# Substitutions in a minibinder against an ArsR family regulator

The target is a DNA-binding transcriptional regulator of the ArsR family, from Alphaproteobacteria.

Target sequence: MDTNEAIEAFGALSHPGRIAIFRLLVAAGPEGLAAGRIGEQLGQKQNTTSVNLSVLERSGLVSSQRDGRQVIYWANFEAVGGLVAFLLEDCCGSRSEACAPVAEILARPSIPQTEPVC

Starting binder sequence: PSLEQLATILRRLEMASVKVARRLAQLAREAEAAGAGSEERVRQIRETADEFLSVLRELYEAFSELYEKQKAAQ

Predicted starting complex, target first:
Amino acid sequence: MDTNEAIEAFGALSHPGRIAIFRLLVAAGPEGLAAGRIGEQLGQKQNTTSVNLSVLERSGLVSSQRDGRQVIYWANFEAVGGLVAFLLEDCCGSRSEACAPVAEILARPSIPQTEPVC
Amino acid sequence: PSLEQLATILRRLEMASVKVARRLAQLAREAEAAGAGSEERVRQIRETADEFLSVLRELYEAFSELYEKQKAAQ
């Protein structure tokens, strides 16, 4: 993920209505939700939901697929991973000896581990 | 996404949150130290930091909820 893509993604999430949609789609998992269900669950007007989904999809954070007469949306977990990796690379860079534990941590499955000071 | 992938995302989000908080706090201190005309810039930096950290916290909570749901389903 490059700098422009990261700016697009954070911009897309910097709106209460859009972050709420994104959280709902993360919770729904890979099966996703239809646009109508999203608006219904959030108490959001359908035109507002459609605009917000368009912004999220253009940013790469959300994907969609037609399923018959409806469009199903889901959170793009690879895009979130890319955004987070972009933020981590800006800390000391991936080539910094001081941030070597960060790269090693990303290779280990460990939930309670905290980041070393960079 | 697997439990391992979710754990990796959660760990990365926590690390990114610390990095963003430190970098923006440093920028705010540098702007404050610059003196004249700095109050507006310091406020803008702090507001930007609050927004970025709020977004990262929302993502962390969302993936944490998914992780716990999938873990309970096992």
């Amino acid at each position: 993920m490059d700098t422009n893509e990261a700016i697009e993604a954070f911009g897309a999430l910097s709106h209460p209505g859009r972050i709420a949609i994104f959280r709902l789609l993360v919770a729904a998992g890979p099966e996703g939700l239809a646009a109508g269900r999203i608006g219904e669950q959030l108490g959001q007007k359908q035109n507002t939901t459609s605009v917000n989904l368009s912004v999220l999809e253009r940013s790469g954070l959300v994907s969609s697929q037609r399923d018959g007469r409806q469009v199903i949306y889901w959170a793009n977990f690879e895009a979130v991973g890319g955004l987070v990796a972009f933020l981590l690379e800006d800390c000391c860079g991936s080539r910094s000896e001081a941030c070597a534990p960060v790269a090693e941590i990303l290779a280990r499955p460990s939930i309670p581990q905290t980041e070393p000071v960079c | 996404p697997s439990l391992e992938q979710l754990a990796t995302i959660l760990r990365r989000l926590e690390m990114a949150s610390v990095k963003v908080a430190r970098r923006l706090a440093q920028l705010a201190r540098e702007a404050e130290a610059a003196g004249a005309g700095s109050e507006e810039r310091v406020r803008q930096i702090r507001e930007t930091a609050d927004e970025f950290l709020s977004v990262l916290r929302e993502l962390y909570e969302a993936f944490s909820e998914l992780y716990e749901k999938q873990k309970a389903a096992q």

All structures and outcomes here come from computational predictions of the binding interface, not from measurements.

## F63S

Is the binder substitution F63S predicted to be enhancing, neutral or detrimental for affinity? Detrimental. F63, on helix 2, rests against target V26, F77 and V80, and with serine the binder cannot be placed reliably. A small polar side chain probably leaves this hydrophobic patch unfilled. The starting design remains the current lead.

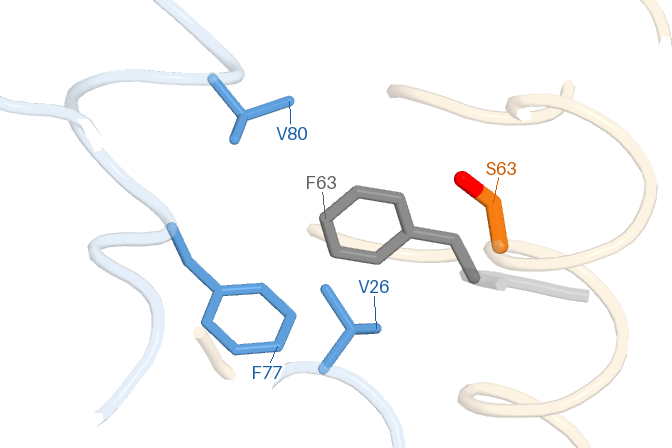
F63S beside target V26, F77 and V80, with the old side chain gray, the new one orange and target residues blue. Throughout, dashed lines are the polar contacts of just the one model drawn; the text follows the consensus of the predictions, so the two can differ.

## L6Y, E14S and E61K

Is predicted binding diminished in the L6Y, E14S and E61K mutant? Yes, diminished. In the current lead, L6 touches target F77, E14 has no steady partner, and E61 forms a salt bridge with target R23. Lysine could repel that arginine, but the mutant's placement is uncertain and no single substitution can be blamed. None is kept.

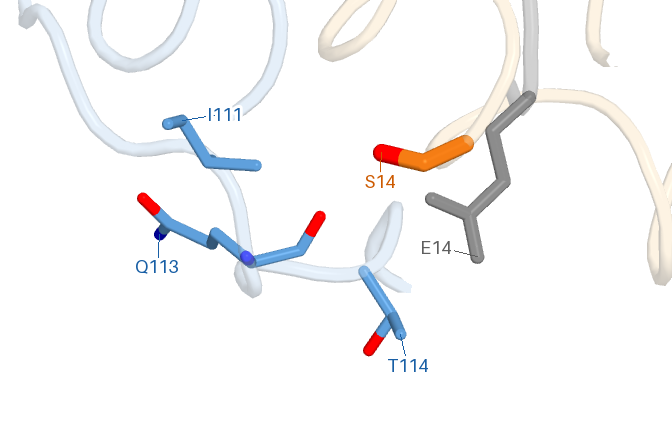
E14S with target I111, Q113 and T114.

## E58N

Is it true that E58N would impair recognition of the target? No, predicted recognition improves. On helix 2, asparagine keeps glutamate's contacts with target I19 and R23, but replaces the salt bridge to R23 with a hydrogen bond.

The binder also shifts: its Q5 gains target F77 and its I9 gains V80, while its P1 loses P30 and its L66 loses F77. The benefit may come partly from this reseating. The mutant becomes the current lead.

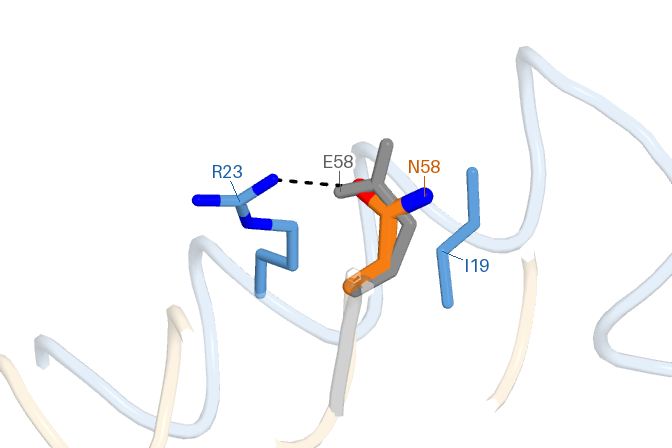
E58N with target I19 and R23.

## P1K, L6W and E51L

Is the binder expected to bind better with P1K, L6W and E51L? No, far worse. Binder P1 and L6 both lie against target F77, while E51 has no steady contact. The mutant has no dependable modelled position. Crowding around F77 is plausible, though this combination cannot separate the causes. All three are dropped.

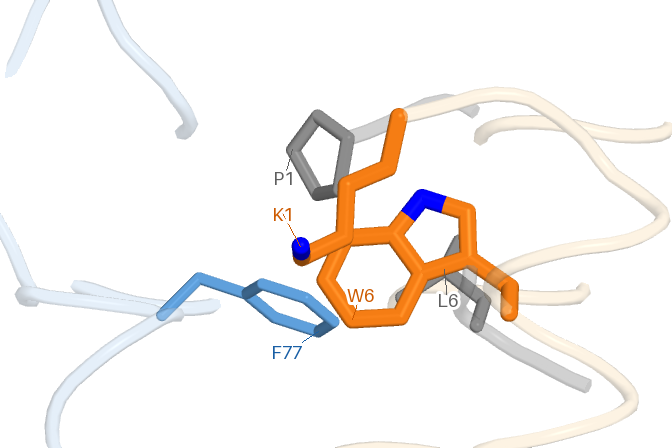
P1K and L6W with target F77.

## R12E

Does R12E raise, preserve or lower computed affinity? It lowers it. On helix 1, glutamate retains arginine's contact with target L88 and adds V84. However, the binder shifts, and its Q5, L6 and I9 all lose target F77 while its L66 regains it. Pulling helix 1 off that ring probably outweighs the gains, and R12 stays.

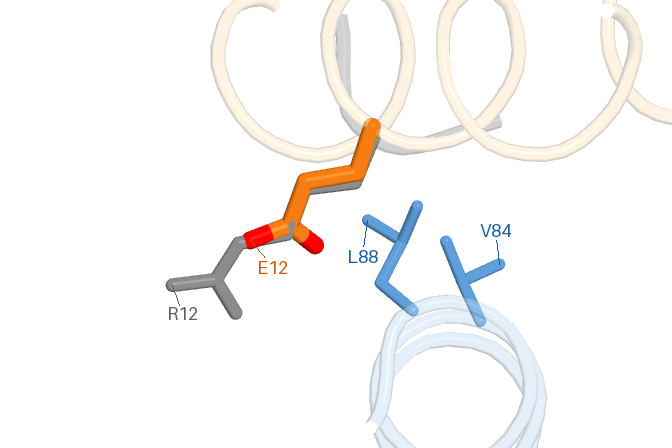
R12E with target V84 and L88.

## P1M

Does modelled binding weaken in the P1M mutant? Yes, greatly. Proline at the binder's N-terminus sits against target F77, and methionine leaves the complex without a trustworthy arrangement. Proline's compact, rigid ring may suit this spot better than a long, flexible chain, which would also fit the earlier mutant containing P1K. P1 is retained.

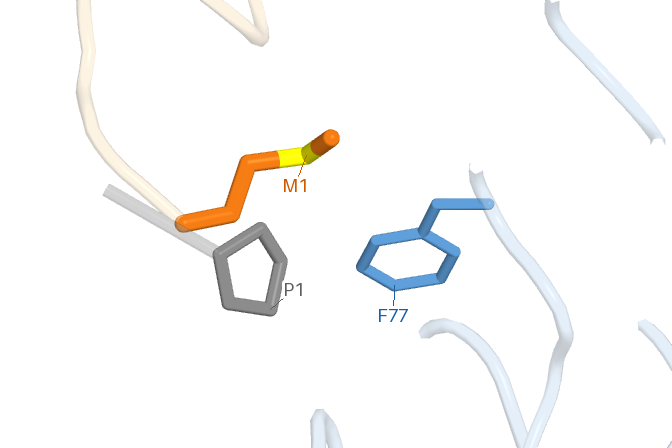
P1M with target F77.

## N58A

Suppose we claim that N58A impairs recognition: does the prediction agree? It does, recognition is impaired. Binder N58 contacts target I19 and hydrogen-bonds to target R23, whereas the alanine mutant cannot be positioned with confidence. Since asparagine outranks both glutamate and alanine, an uncharged hydrogen-bonding side chain seems to suit this site. N58 stays.

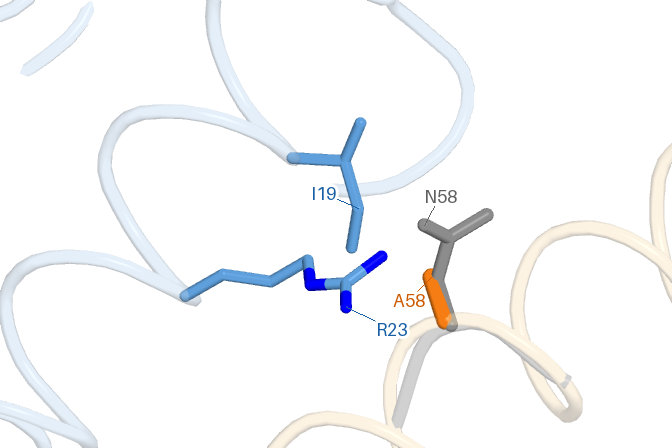
N58A with target I19 and R23.

## I9L

Does I9L give better predicted binding? Yes, far better. Isoleucine on helix 1 touches target F77 and V80, and leucine keeps both while reaching V84. Binder F63 also gains target F22. The two side chains are isomers, so shape is the likely explanation: branching farther from the backbone may fit this hydrophobic surface more closely. I9L joins the current lead.

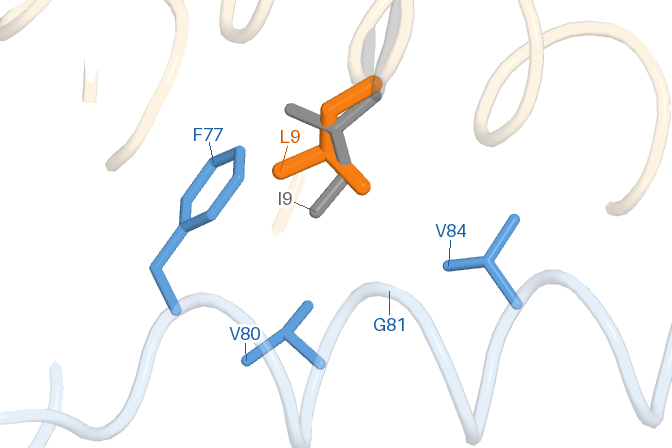
I9L with target F77, V80, G81 and V84.

## F52I

How should we classify F52I for predicted affinity: enhancing, neutral or detrimental? Enhancing. Phenylalanine on helix 2 meets target F10, L87 and L106, whereas isoleucine meets F10 and I105. Binder K19 and R23 gain target V102, and binder L27 gains L106, although binder L9 loses V84. Removing the rigid ring may let neighboring surfaces settle together. F52I is carried forward.

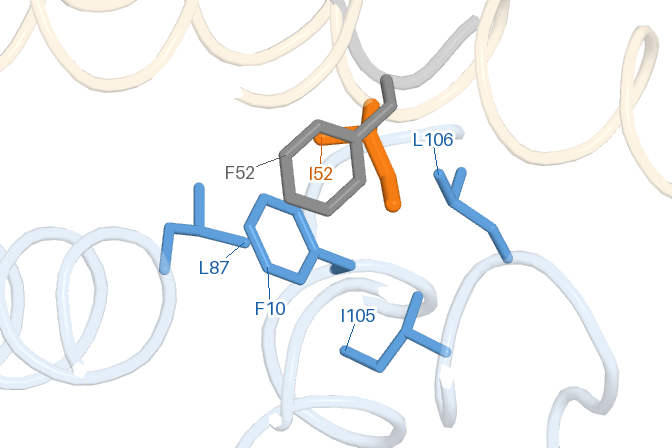
F52I with target F10, L87, I105 and L106.

## F63R

Is computed binding reduced in the F63R mutant? Yes, severely. Arginine introduces a charge where phenylalanine nestles among target V26, F77 and V80, and no reliable bound arrangement emerges. Together with F63S, this suggests that the site needs hydrophobic bulk, since size alone does not suffice. F63 stays.

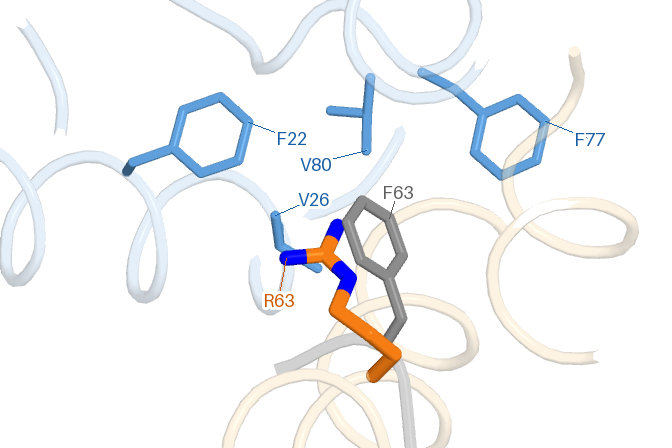
F63R with target F22, V26, F77 and V80.

## L13M, L24G and I52R

L13M, L24G and I52R together would impair recognition: true or false? False, modelled recognition improves. Binder M13 keeps leucine's contact with target V84, and G24 gives up a marginal contact with target L106. Binder R52 keeps target F10 and trades I105 for L87, perhaps using the hydrocarbon stretch of its side chain.

The binder shifts, its K19 loses a salt bridge to target D90, and its K19 and R23 leave target V102. These contacts do not explain the gain, and no substitution can take sole credit. All three enter the current lead.

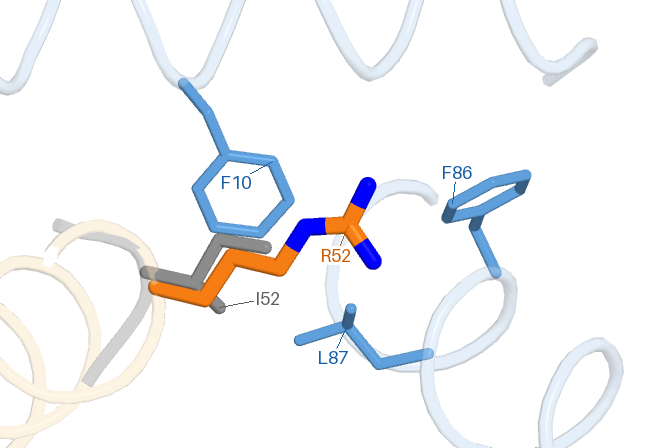
I52R with target F10, F86 and L87.

## A25K

Should we expect tighter binding with A25K? No, the prediction is about the same. Neither alanine nor lysine at this helix 1 position contacts the target steadily, so the added charge probably has little to act on. The current lead keeps A25.

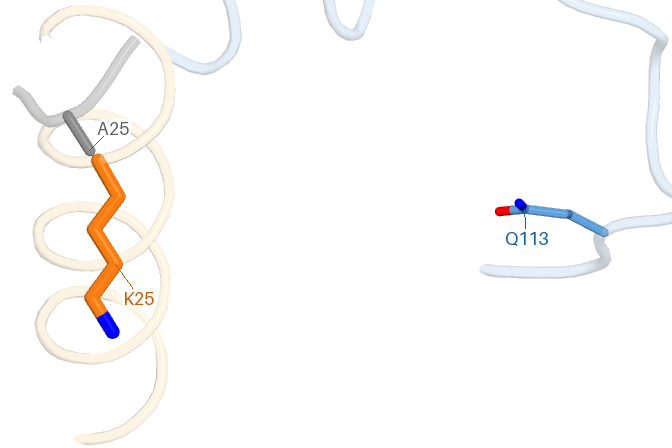
A25K with target Q113.

## E14I

Is E14I helpful, neutral or harmful to modelled affinity? Neutral. Glutamate on helix 1 only grazes target L106, and isoleucine only brushes target Q113. A hydrophobic side chain at the rim probably buries too little surface to matter. The substitution is not kept.

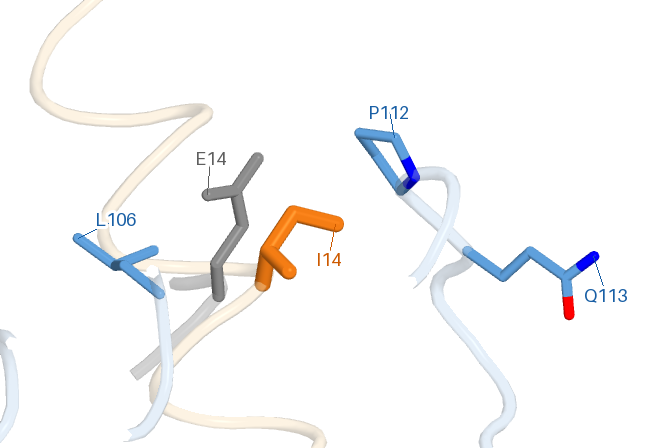
E14I with target L106, P112 and Q113.

## M15I, R29A and E51R

Does predicted binding suffer with M15I, R29A and E51R? No, it is essentially unchanged. The binder shifts, but its position 15 still contacts target L88, and R29A removes only a faint touch on target T114. Binder R51 stays against target S14 without glutamate's hydrogen bond. That bond may matter little, or the changes may offset one another. The current lead stands.

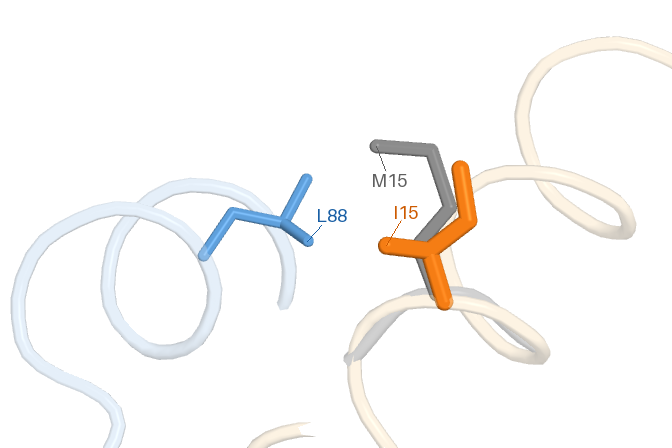
M15I with target L88.

## Q5S, K19L and Q26I

Would it be true to say that Q5S, K19L and Q26I impair recognition? No, computed recognition holds steady. Along helix 1, S5 retains target F77, L19 keeps target L88 but loses C91, and I26 skims target E97 and A98 where glutamine has no steady partner. As the binder shifts, its M15 gains target V117 and its R22 gains P101. Gains and losses may balance, and none of the substitutions is adopted.

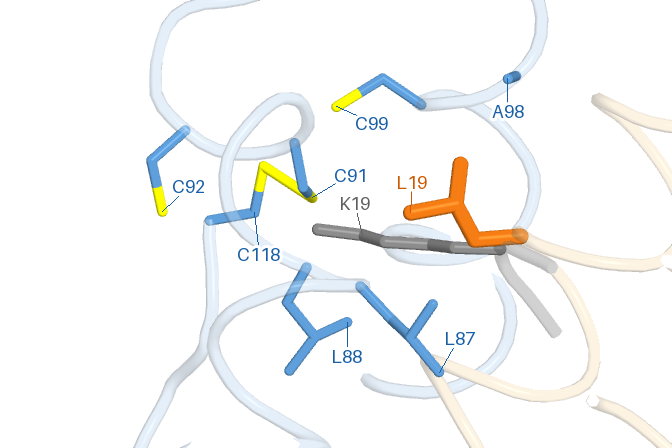
K19L with nearby target residues, including L87, L88, C91 and C92.

## L6I

Does the binder hold the target better with L6I? No, predicted binding is about the same. Either side chain on helix 1 makes only glancing contact with target F77, which may explain the tolerance. A shift restores binder L9's contact with target V84 without a clear benefit. L6 stays.

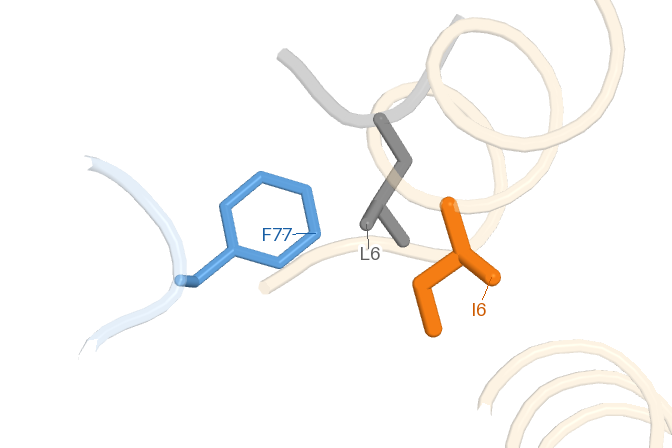
L6I with target F77.

## The final design and what the target favors

The best design overall carries I9L, L13M, L24G, F52R (by way of isoleucine) and E58N. Its predicted binding is far better than the start's, and its interface is modelled with confidence.

Final binder sequence: PSLEQLATLLRRMEMASVKVARRGAQLAREAEAAGAGSEERVRQIRETADERLSVLRNLYEAFSELYEKQKAAQ

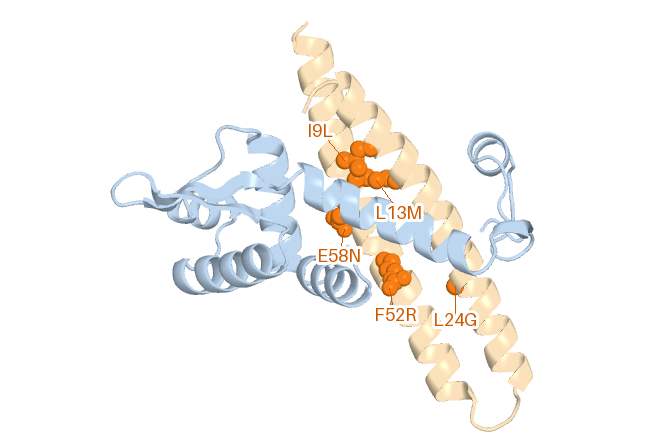
The whole final complex, with the target pale blue, the binder pale orange and side chains that differ from the start as orange spheres.

The predictions favor hydrophobic coverage of target V26, F77 and V80, with phenylalanine at binder position 63, leucine at 9 and proline at 1. Binder M13 and A16 extend that surface across target V84, L87 and L88, while binder V55 and L59 cover target F10, L13 and F22. At binder position 52, isoleucine outranks phenylalanine, and arginine is accommodated alongside L13M and L24G.

Near target R23, the favored arrangement is a hydrogen-bonding asparagine at binder position 58, accompanied by a salt bridge from E61. Peripheral substitutions such as A25K and E14I offer little. The predictions argue against serine or arginine at 63, methionine at 1, glutamate at 12, and alanine or glutamate at 58.